Engineer: The target is a Ricin B lectin domain-containing protein from Chromobacterium.

Target sequence: MGFSSTSYFITSAYFPDYAIVADDSIRGARLSLQPFQNNFAALFNIDFDRGLFALATSGNQLVIAANEVADGSPLQLDLLPEPALPNQRWDVFSQPGDIVCLADRALAFGFGMEKIFPPTLRLRKLHPGRPPMWILRPMTVPGG

Starting minibinder: MRKEEYEKKFKEFDELMEKLKKLEGNLSPEEKDEREYLLEMVYTYMAFIGLLSIPFSPEAEKYYFKLAEEELKEYEERVKKLER

Computed backbone of the complex, before any changes:
Amino acid sequence: MGFSSTSYFITSAYFPDYAIVADDSIRGARLSLQPFQNNFAALFNIDFDRGLFALATSGNQLVIAANEVADGSPLQLDLLPEPALPNQRWDVFSQPGDIVCLADRALAFGFGMEKIFPPTLRLRKLHPGRPPMWILRPMTVPGG
Amino acid sequence: MRKEEYEKKFKEFDELMEKLKKLEGNLSPEEKDEREYLLEMVYTYMAFIGLLSIPFSPEAEKYYFKLAEEELKEYEERVKKLER
Repeated sequence: MGFSSTSYFITSAYFPDYAIVADDSIRGARLSLQPFQNNFAALFNIDFDRGLFALATSGNQLVIAANEVADGSPLQLDLLPEPALPNQRWDVFSQPGDIVCLADRALAFGFGMEKIFPPTLRLRKLHPGRPPMWILRPMTVPGG
Repeated sequence: MRKEEYEKKFKEFDELMEKLKKLEGNLSPEEKDEREYLLEMVYTYMAFIGLLSIPFSPEAEKYYFKLAEEELKEYEERVKKLER
């Protein structure tokens, strides 16, 4: 049990140069899709047993959460309560390529249709036939 | 690349989204699956159009905008098949 020793980028399956990035390392900060190369605000430590995504630069104190569990609602960083609540817990296994909300399994990570970019990370309704949206890419240590 | 080029591409995908929404009837099970797939892909490209204006590589920007142009043409053809 516990957060992964390796950090992950949560990259777009269709635009692999882009990943989920925290706009700031504070409670309430929004998240958005941005280029992730050399961007430590794109690194998340994952607790796979509890379904938690903690911002690595926050020392695992801030996790991705849905304060409003509804289609289109923004996601943000929030403090990790004890015990963790369903609106801060995510399932990455039952629908490969989607990151599903445990507070409402009809909802998953998605993004908003804003005219001002970058797109914000939001809850979006899962539909039959929805293509995979996300790839969890472990940060590789310099190899070679 | 200029802001109006991105806005035009966004509008083109949005128009295709509206055509797909209107097709909700009298589709075979196979056509319903195709419609759902196309809805998600068109939505995906609409959401990512703005990301192409955030510069990190001029070469990547060109590549992804060209990809969006090619995918739009493909999706337009697939929507036409559903409309028949």

Analyst: All structures and changes in binding here are computed predictions, not measurements.

Engineer: What does Tyr43→Phe/Thr44→Leu/Ile54→Val do for the binder?

Analyst: It ranks higher and becomes the reference. The start has no reliable binding pose, but now, on helix 2, Phe43 rests against the target's Gly112, Met113 and Glu114, and Leu44 against its Phe15 and Phe111. Val54, in a loop, makes no lasting contact. Less polar side chains probably suit this patch, though no single edit can take the credit.

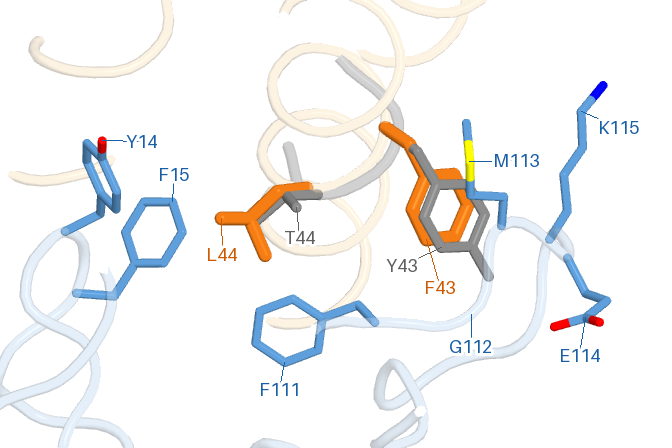
Tyr43→Phe/Thr44→Leu near target Phe15, Phe111 and Met113, with old side chains gray, new ones orange and target residues blue. Each close-up shows one of several predicted models, with close polar atoms joined by dashes; only those that persist from model to model count as bonds in the text.

Engineer: And Glu36→Tyr/Tyr37→Ser/Glu40→Leu, on the same helix?

Analyst: That ranks far lower. In the reference, Glu36 forms a salt bridge with target Lys125, while Tyr37 and Glu40 hydrogen-bond to target Tyr14 and His127, respectively. The variant cannot be placed with confidence, plausibly because it removes two acids and an aromatic ring facing a basic patch.

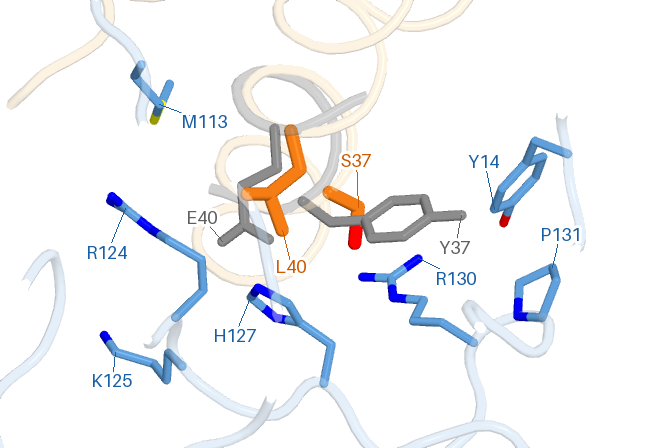
Glu40→Leu/Tyr37→Ser beside target Tyr14, Arg124, His127 and Arg130.

Engineer: What about Leu39→Trp/Tyr64→Trp?

Analyst: It is expected to be a weaker binder. Leu39 only grazes target Met113, but Tyr64, on helix 3, lies against target Phe15 and Pro16 and hydrogen-bonds to the side chain and backbone of Asp17. No dependable pose remains, so either the lost hydroxyl or the added bulk could be responsible.

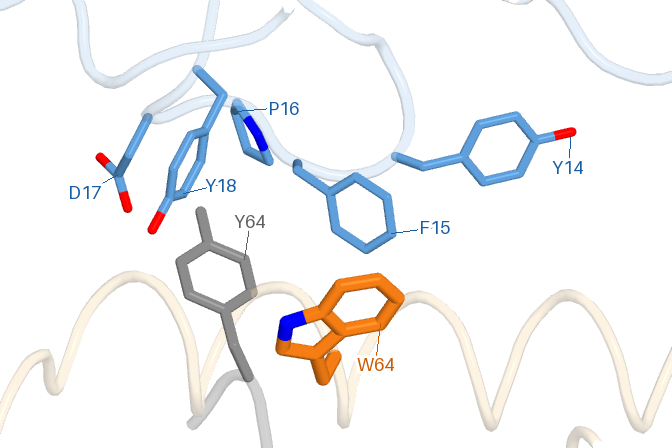
Tyr64→Trp beside target Phe15, Pro16 and Asp17.

Engineer: How does Glu36→Asp/Tyr37→Trp fare?

Analyst: It ranks higher, and both edits carry forward. The shorter Asp36 keeps the salt bridge to target Lys125. Trp37 gives up the hydrogen bond to target Tyr14 but adds Pro131 to its packing against His127 and Arg130. Keeping the charge while broadening the ring may be what helps.

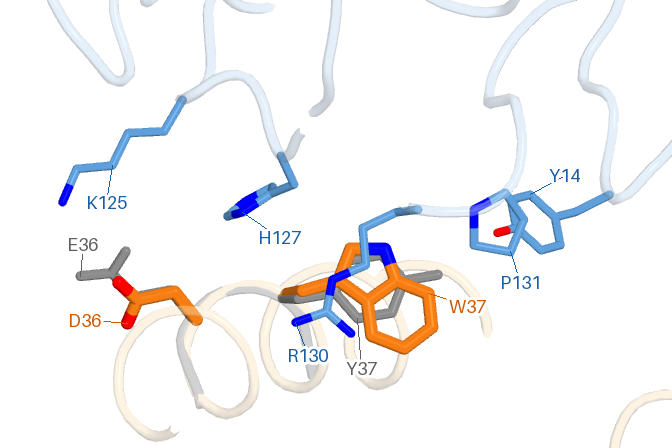
Tyr37→Trp/Glu36→Asp with target Lys125, His127, Arg130 and Pro131.

Engineer: The next step is Phe43→His/Leu51→Asp/Arg78→Met.

Analyst: This ranks lower, so the reference stays. His43 holds target Met113 and Lys115 but loses Gly112 and Glu114. Asp51, on helix 2, trades target Tyr18, Pro118 and Pro119 for Phe117. Met78, on helix 3, removes a positive charge near target Arg130, but any relief seems outweighed, perhaps by putting polar groups against nonpolar surfaces.

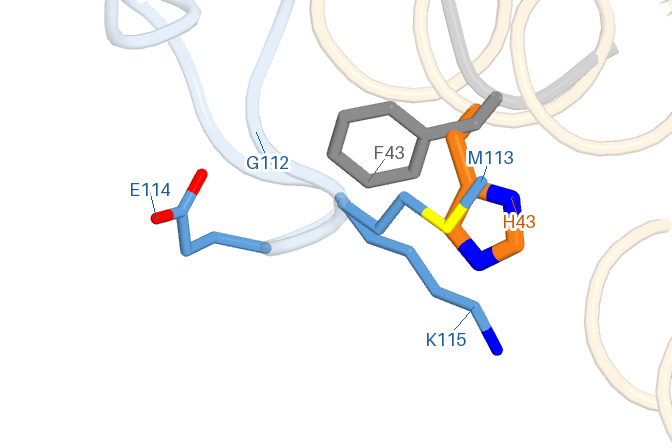
Phe43→His against target Gly112, Met113, Glu114 and Lys115.

Engineer: What happens with Leu44→Met/Phe48→Arg/Gly50→Asn?

Analyst: It is expected to be a much weaker binder. In the reference, Leu44 and Phe48 together cover the target's Phe15, Tyr18 and Phe111, and Gly50 brushes its Phe117. The variant has no convincing pose. Burying arginine among those rings may be costly, although the other helix 2 edits could contribute.

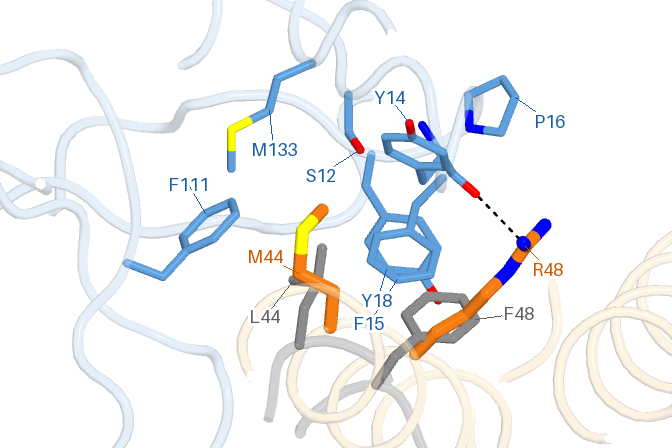
Leu44→Met/Phe48→Arg near target Phe15, Tyr18 and Phe111.

Engineer: And Tyr45→Arg/Phe56→Tyr?

Analyst: The pair ranks far lower, with its placement uncertain. In the reference, Tyr45 sits against target Phe15, and the loop residue Phe56 against target Asp17, Tyr18 and Pro35. Swapping a ring for a charge beside Phe15 looks more disruptive than adding a hydroxyl, but this step cannot separate them.

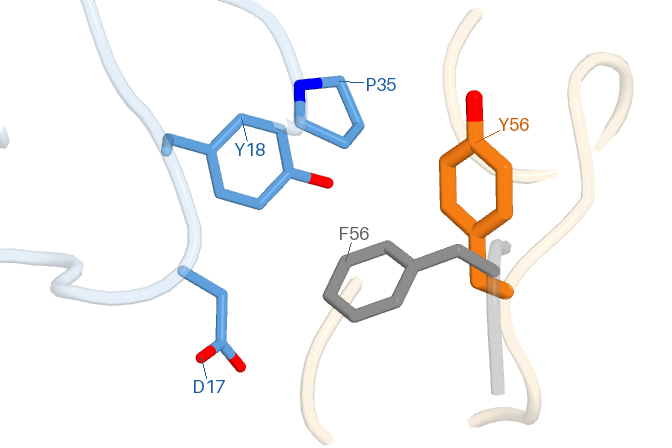
Phe56→Tyr beside target Asp17, Tyr18 and Pro35.

Engineer: What does Ala60→Ser do alone?

Analyst: It ranks higher and joins the reference. Either residue on helix 3 only skims target Asp17. Elsewhere, binder Met17 and Asp33 gain packing against target Lys115 and His127, while binder Ala47 and Leu51 lose some contacts. These shifts do not clearly explain the gain.

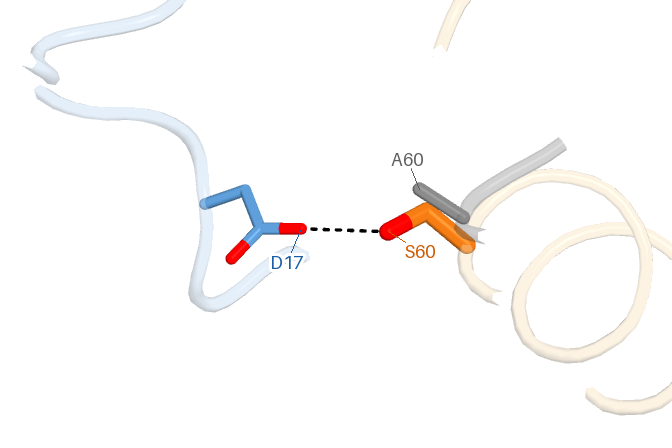
Ala60→Ser next to target Asp17.

Engineer: How about Asp33→Asn, on helix 2?

Analyst: The design is expected to be a far weaker binder. Asp33 hydrogen-bonds to target His127 and forms a salt bridge with Arg130, whereas Asn33 merely brushes target Pro128. The bridge from binder Asp36 to target Lys125 also disappears. Since the side chain's size hardly changes, its negative charge probably anchors this region.

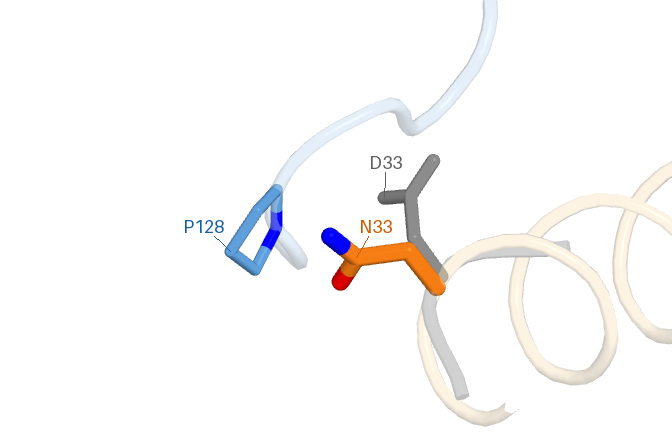
Asp33→Asn near target Pro128.

Engineer: What comes of Leu52→Ile/Ser60→Tyr?

Analyst: It ranks lower. Ile52 gains a faint contact with target Tyr18, and Tyr60 meets target Asp17 more fully than serine does. However, binder Glu34 and Glu40 lose packing against target Arg130 and His127, so the local gains may come at the expense of the fit elsewhere.

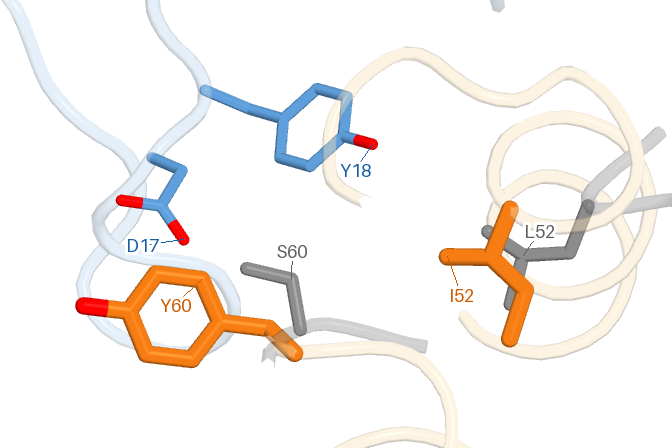
Ser60→Tyr/Leu52→Ile beside target Asp17 and Tyr18.

Engineer: And Leu51→Arg/Phe56→Asp?

Analyst: This is expected to be a stronger binder and becomes the reference. Arg51 keeps leucine's contact with target Phe117 and adds packing and a hydrogen bond to Tyr18. Asp56 lets go of target Tyr18 and Pro35. Arginine's long stem and polar tip may suit the tyrosine, though both edits arrive together.

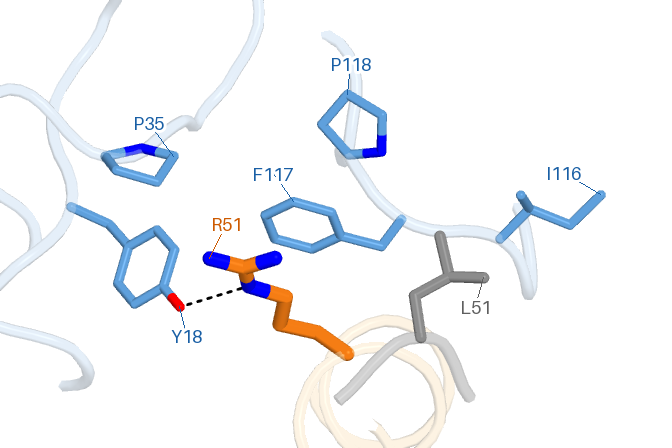
Leu51→Arg among target Tyr18, Pro35 and Phe117.

Engineer: Where does Phe10→Trp/Trp37→His land?

Analyst: It ranks lower. On helix 1, Trp10 meets target Lys115 as Phe10 does. His37 retains target His127 but loses Arg130 and Pro131, and binder Asp36 loses its salt bridge. The smaller ring at 37 is the likelier cause.

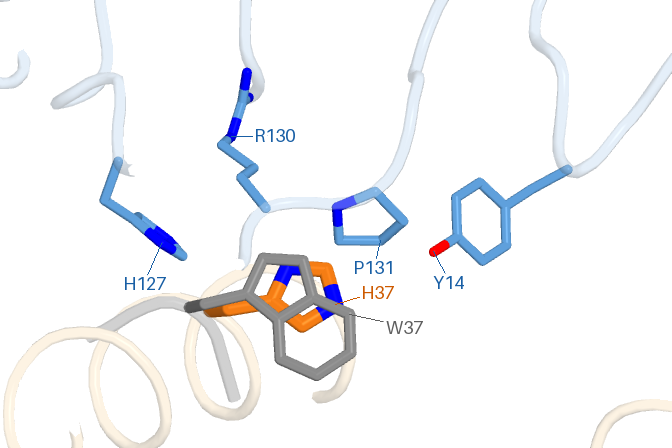
Trp37→His with target His127, Arg130 and Pro131.

Engineer: What about Phe48→Val?

Analyst: That ranks higher and is kept. Val48 still touches target Phe15 and Tyr18 but no longer reaches Leu33, Phe117 or Pro119. Meanwhile, binder Arg51 gains target Pro35, and binder Glu61 meets target Asp17 despite their like charges. A smaller side chain may let its neighbors settle closer.

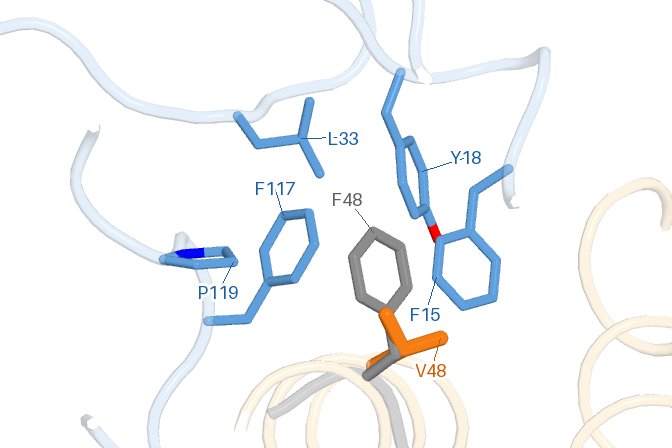
Phe48→Val among target Phe15, Tyr18, Leu33, Phe117 and Pro119.

Engineer: How does Phe10→Asp compare?

Analyst: It is expected to be a weaker binder. Phe10 lies against target Lys115, while Asp10 makes no persistent contact despite the opposite charge. Packing along the lysine's hydrocarbon stem seems to be what counts here.

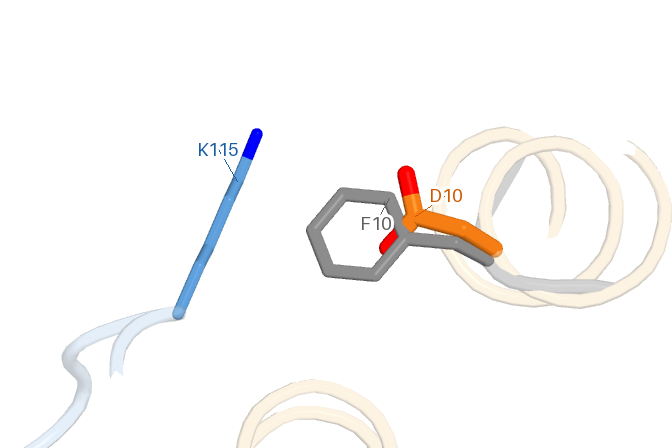
Phe10→Asp near target Lys115.

Engineer: And Phe43→Leu?

Analyst: It ranks about the same, so the reference keeps Phe43. Both residues contact target Met113 and Lys115, though binder Glu40 loses its touch on Met113. The position appears to need nonpolar bulk rather than a ring specifically.

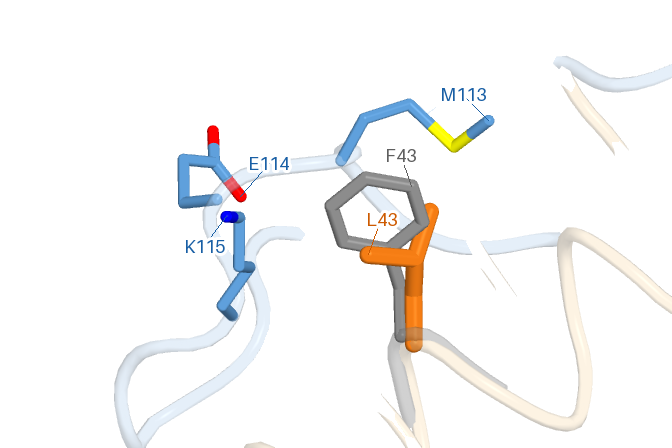
Phe43→Leu against target Met113, Glu114 and Lys115.

Engineer: What does Arg51→Met do?

Analyst: It ranks far lower. Met51 stays against target Tyr18 but loses the hydrogen bond, and exchanges Pro35 and Phe117 for Pro118 and Pro119. Binder Met17 and Phe43 also lose target Lys115. This suggests that arginine's polar tip helps position the wider interface.

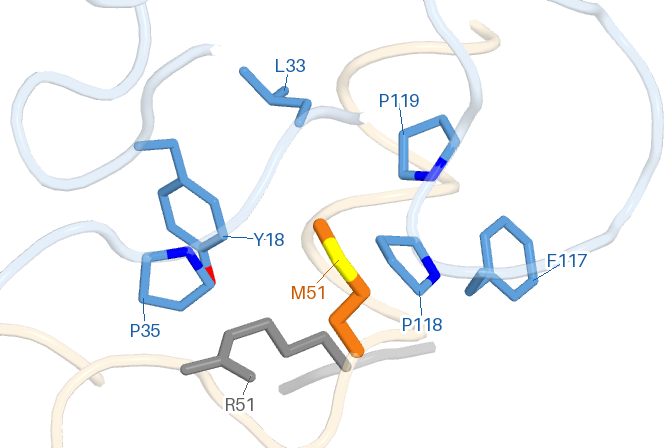
Arg51→Met among target Tyr18, Pro35, Phe117 and Pro119.

Engineer: Which design is best overall?

Analyst: The reference established by Phe48→Val, which ranks far higher than the start. It carries Glu36→Asp/Tyr37→Trp/Tyr43→Phe/Thr44→Leu/Phe48→Val/Leu51→Arg/Ile54→Val/Phe56→Asp/Ala60→Ser.

Final sequence: MRKEEYEKKFKEFDELMEKLKKLEGNLSPEEKDERDWLLEMVFLYMAVIGRLSVPDSPESEKYYFKLAEEELKEYEERVKKLER

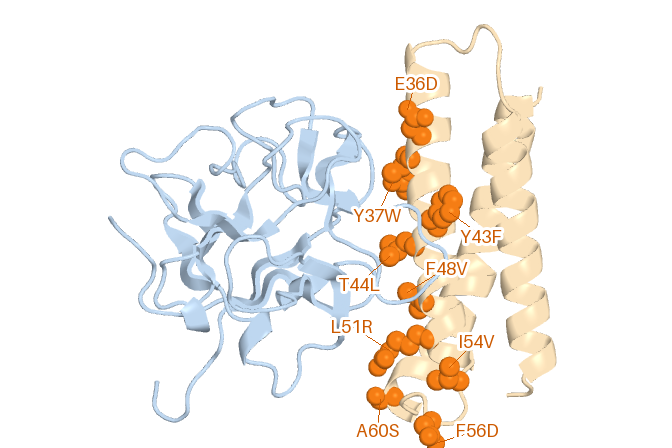
The whole final complex, with the target pale blue, the binder pale orange and side chains that differ from the start as orange spheres.

Engineer: So what does this target want from a binder?

Analyst: The predictions favor an interface carried by helix 2, with an acidic stretch followed by a nonpolar one. Acids at binder positions 33, 36 and 40 face the target's Lys125, His127 and Arg130, alongside a broad ring at 37. The evidence is clearest for Asp33.

Further along, they favor phenylalanine or leucine at 43 against target Met113 and Lys115, and Leu44, Tyr45 and a compact Val48 around target Phe15. Arginine at 51 supplies both packing and a hydrogen bond to target Tyr18. On the flanking helices, Phe10 rests on target Lys115 and Tyr64 hydrogen-bonds to target Asp17, while Ser60 helps for unclear reasons.

Single edits argue against neutralizing Asp33, putting an acid at 10 or replacing Arg51 with methionine. Arginine at 45 or 48, histidine at 37 or 43, and tryptophan at 64 also look unfavorable, though less certainly, because each comes only with other edits.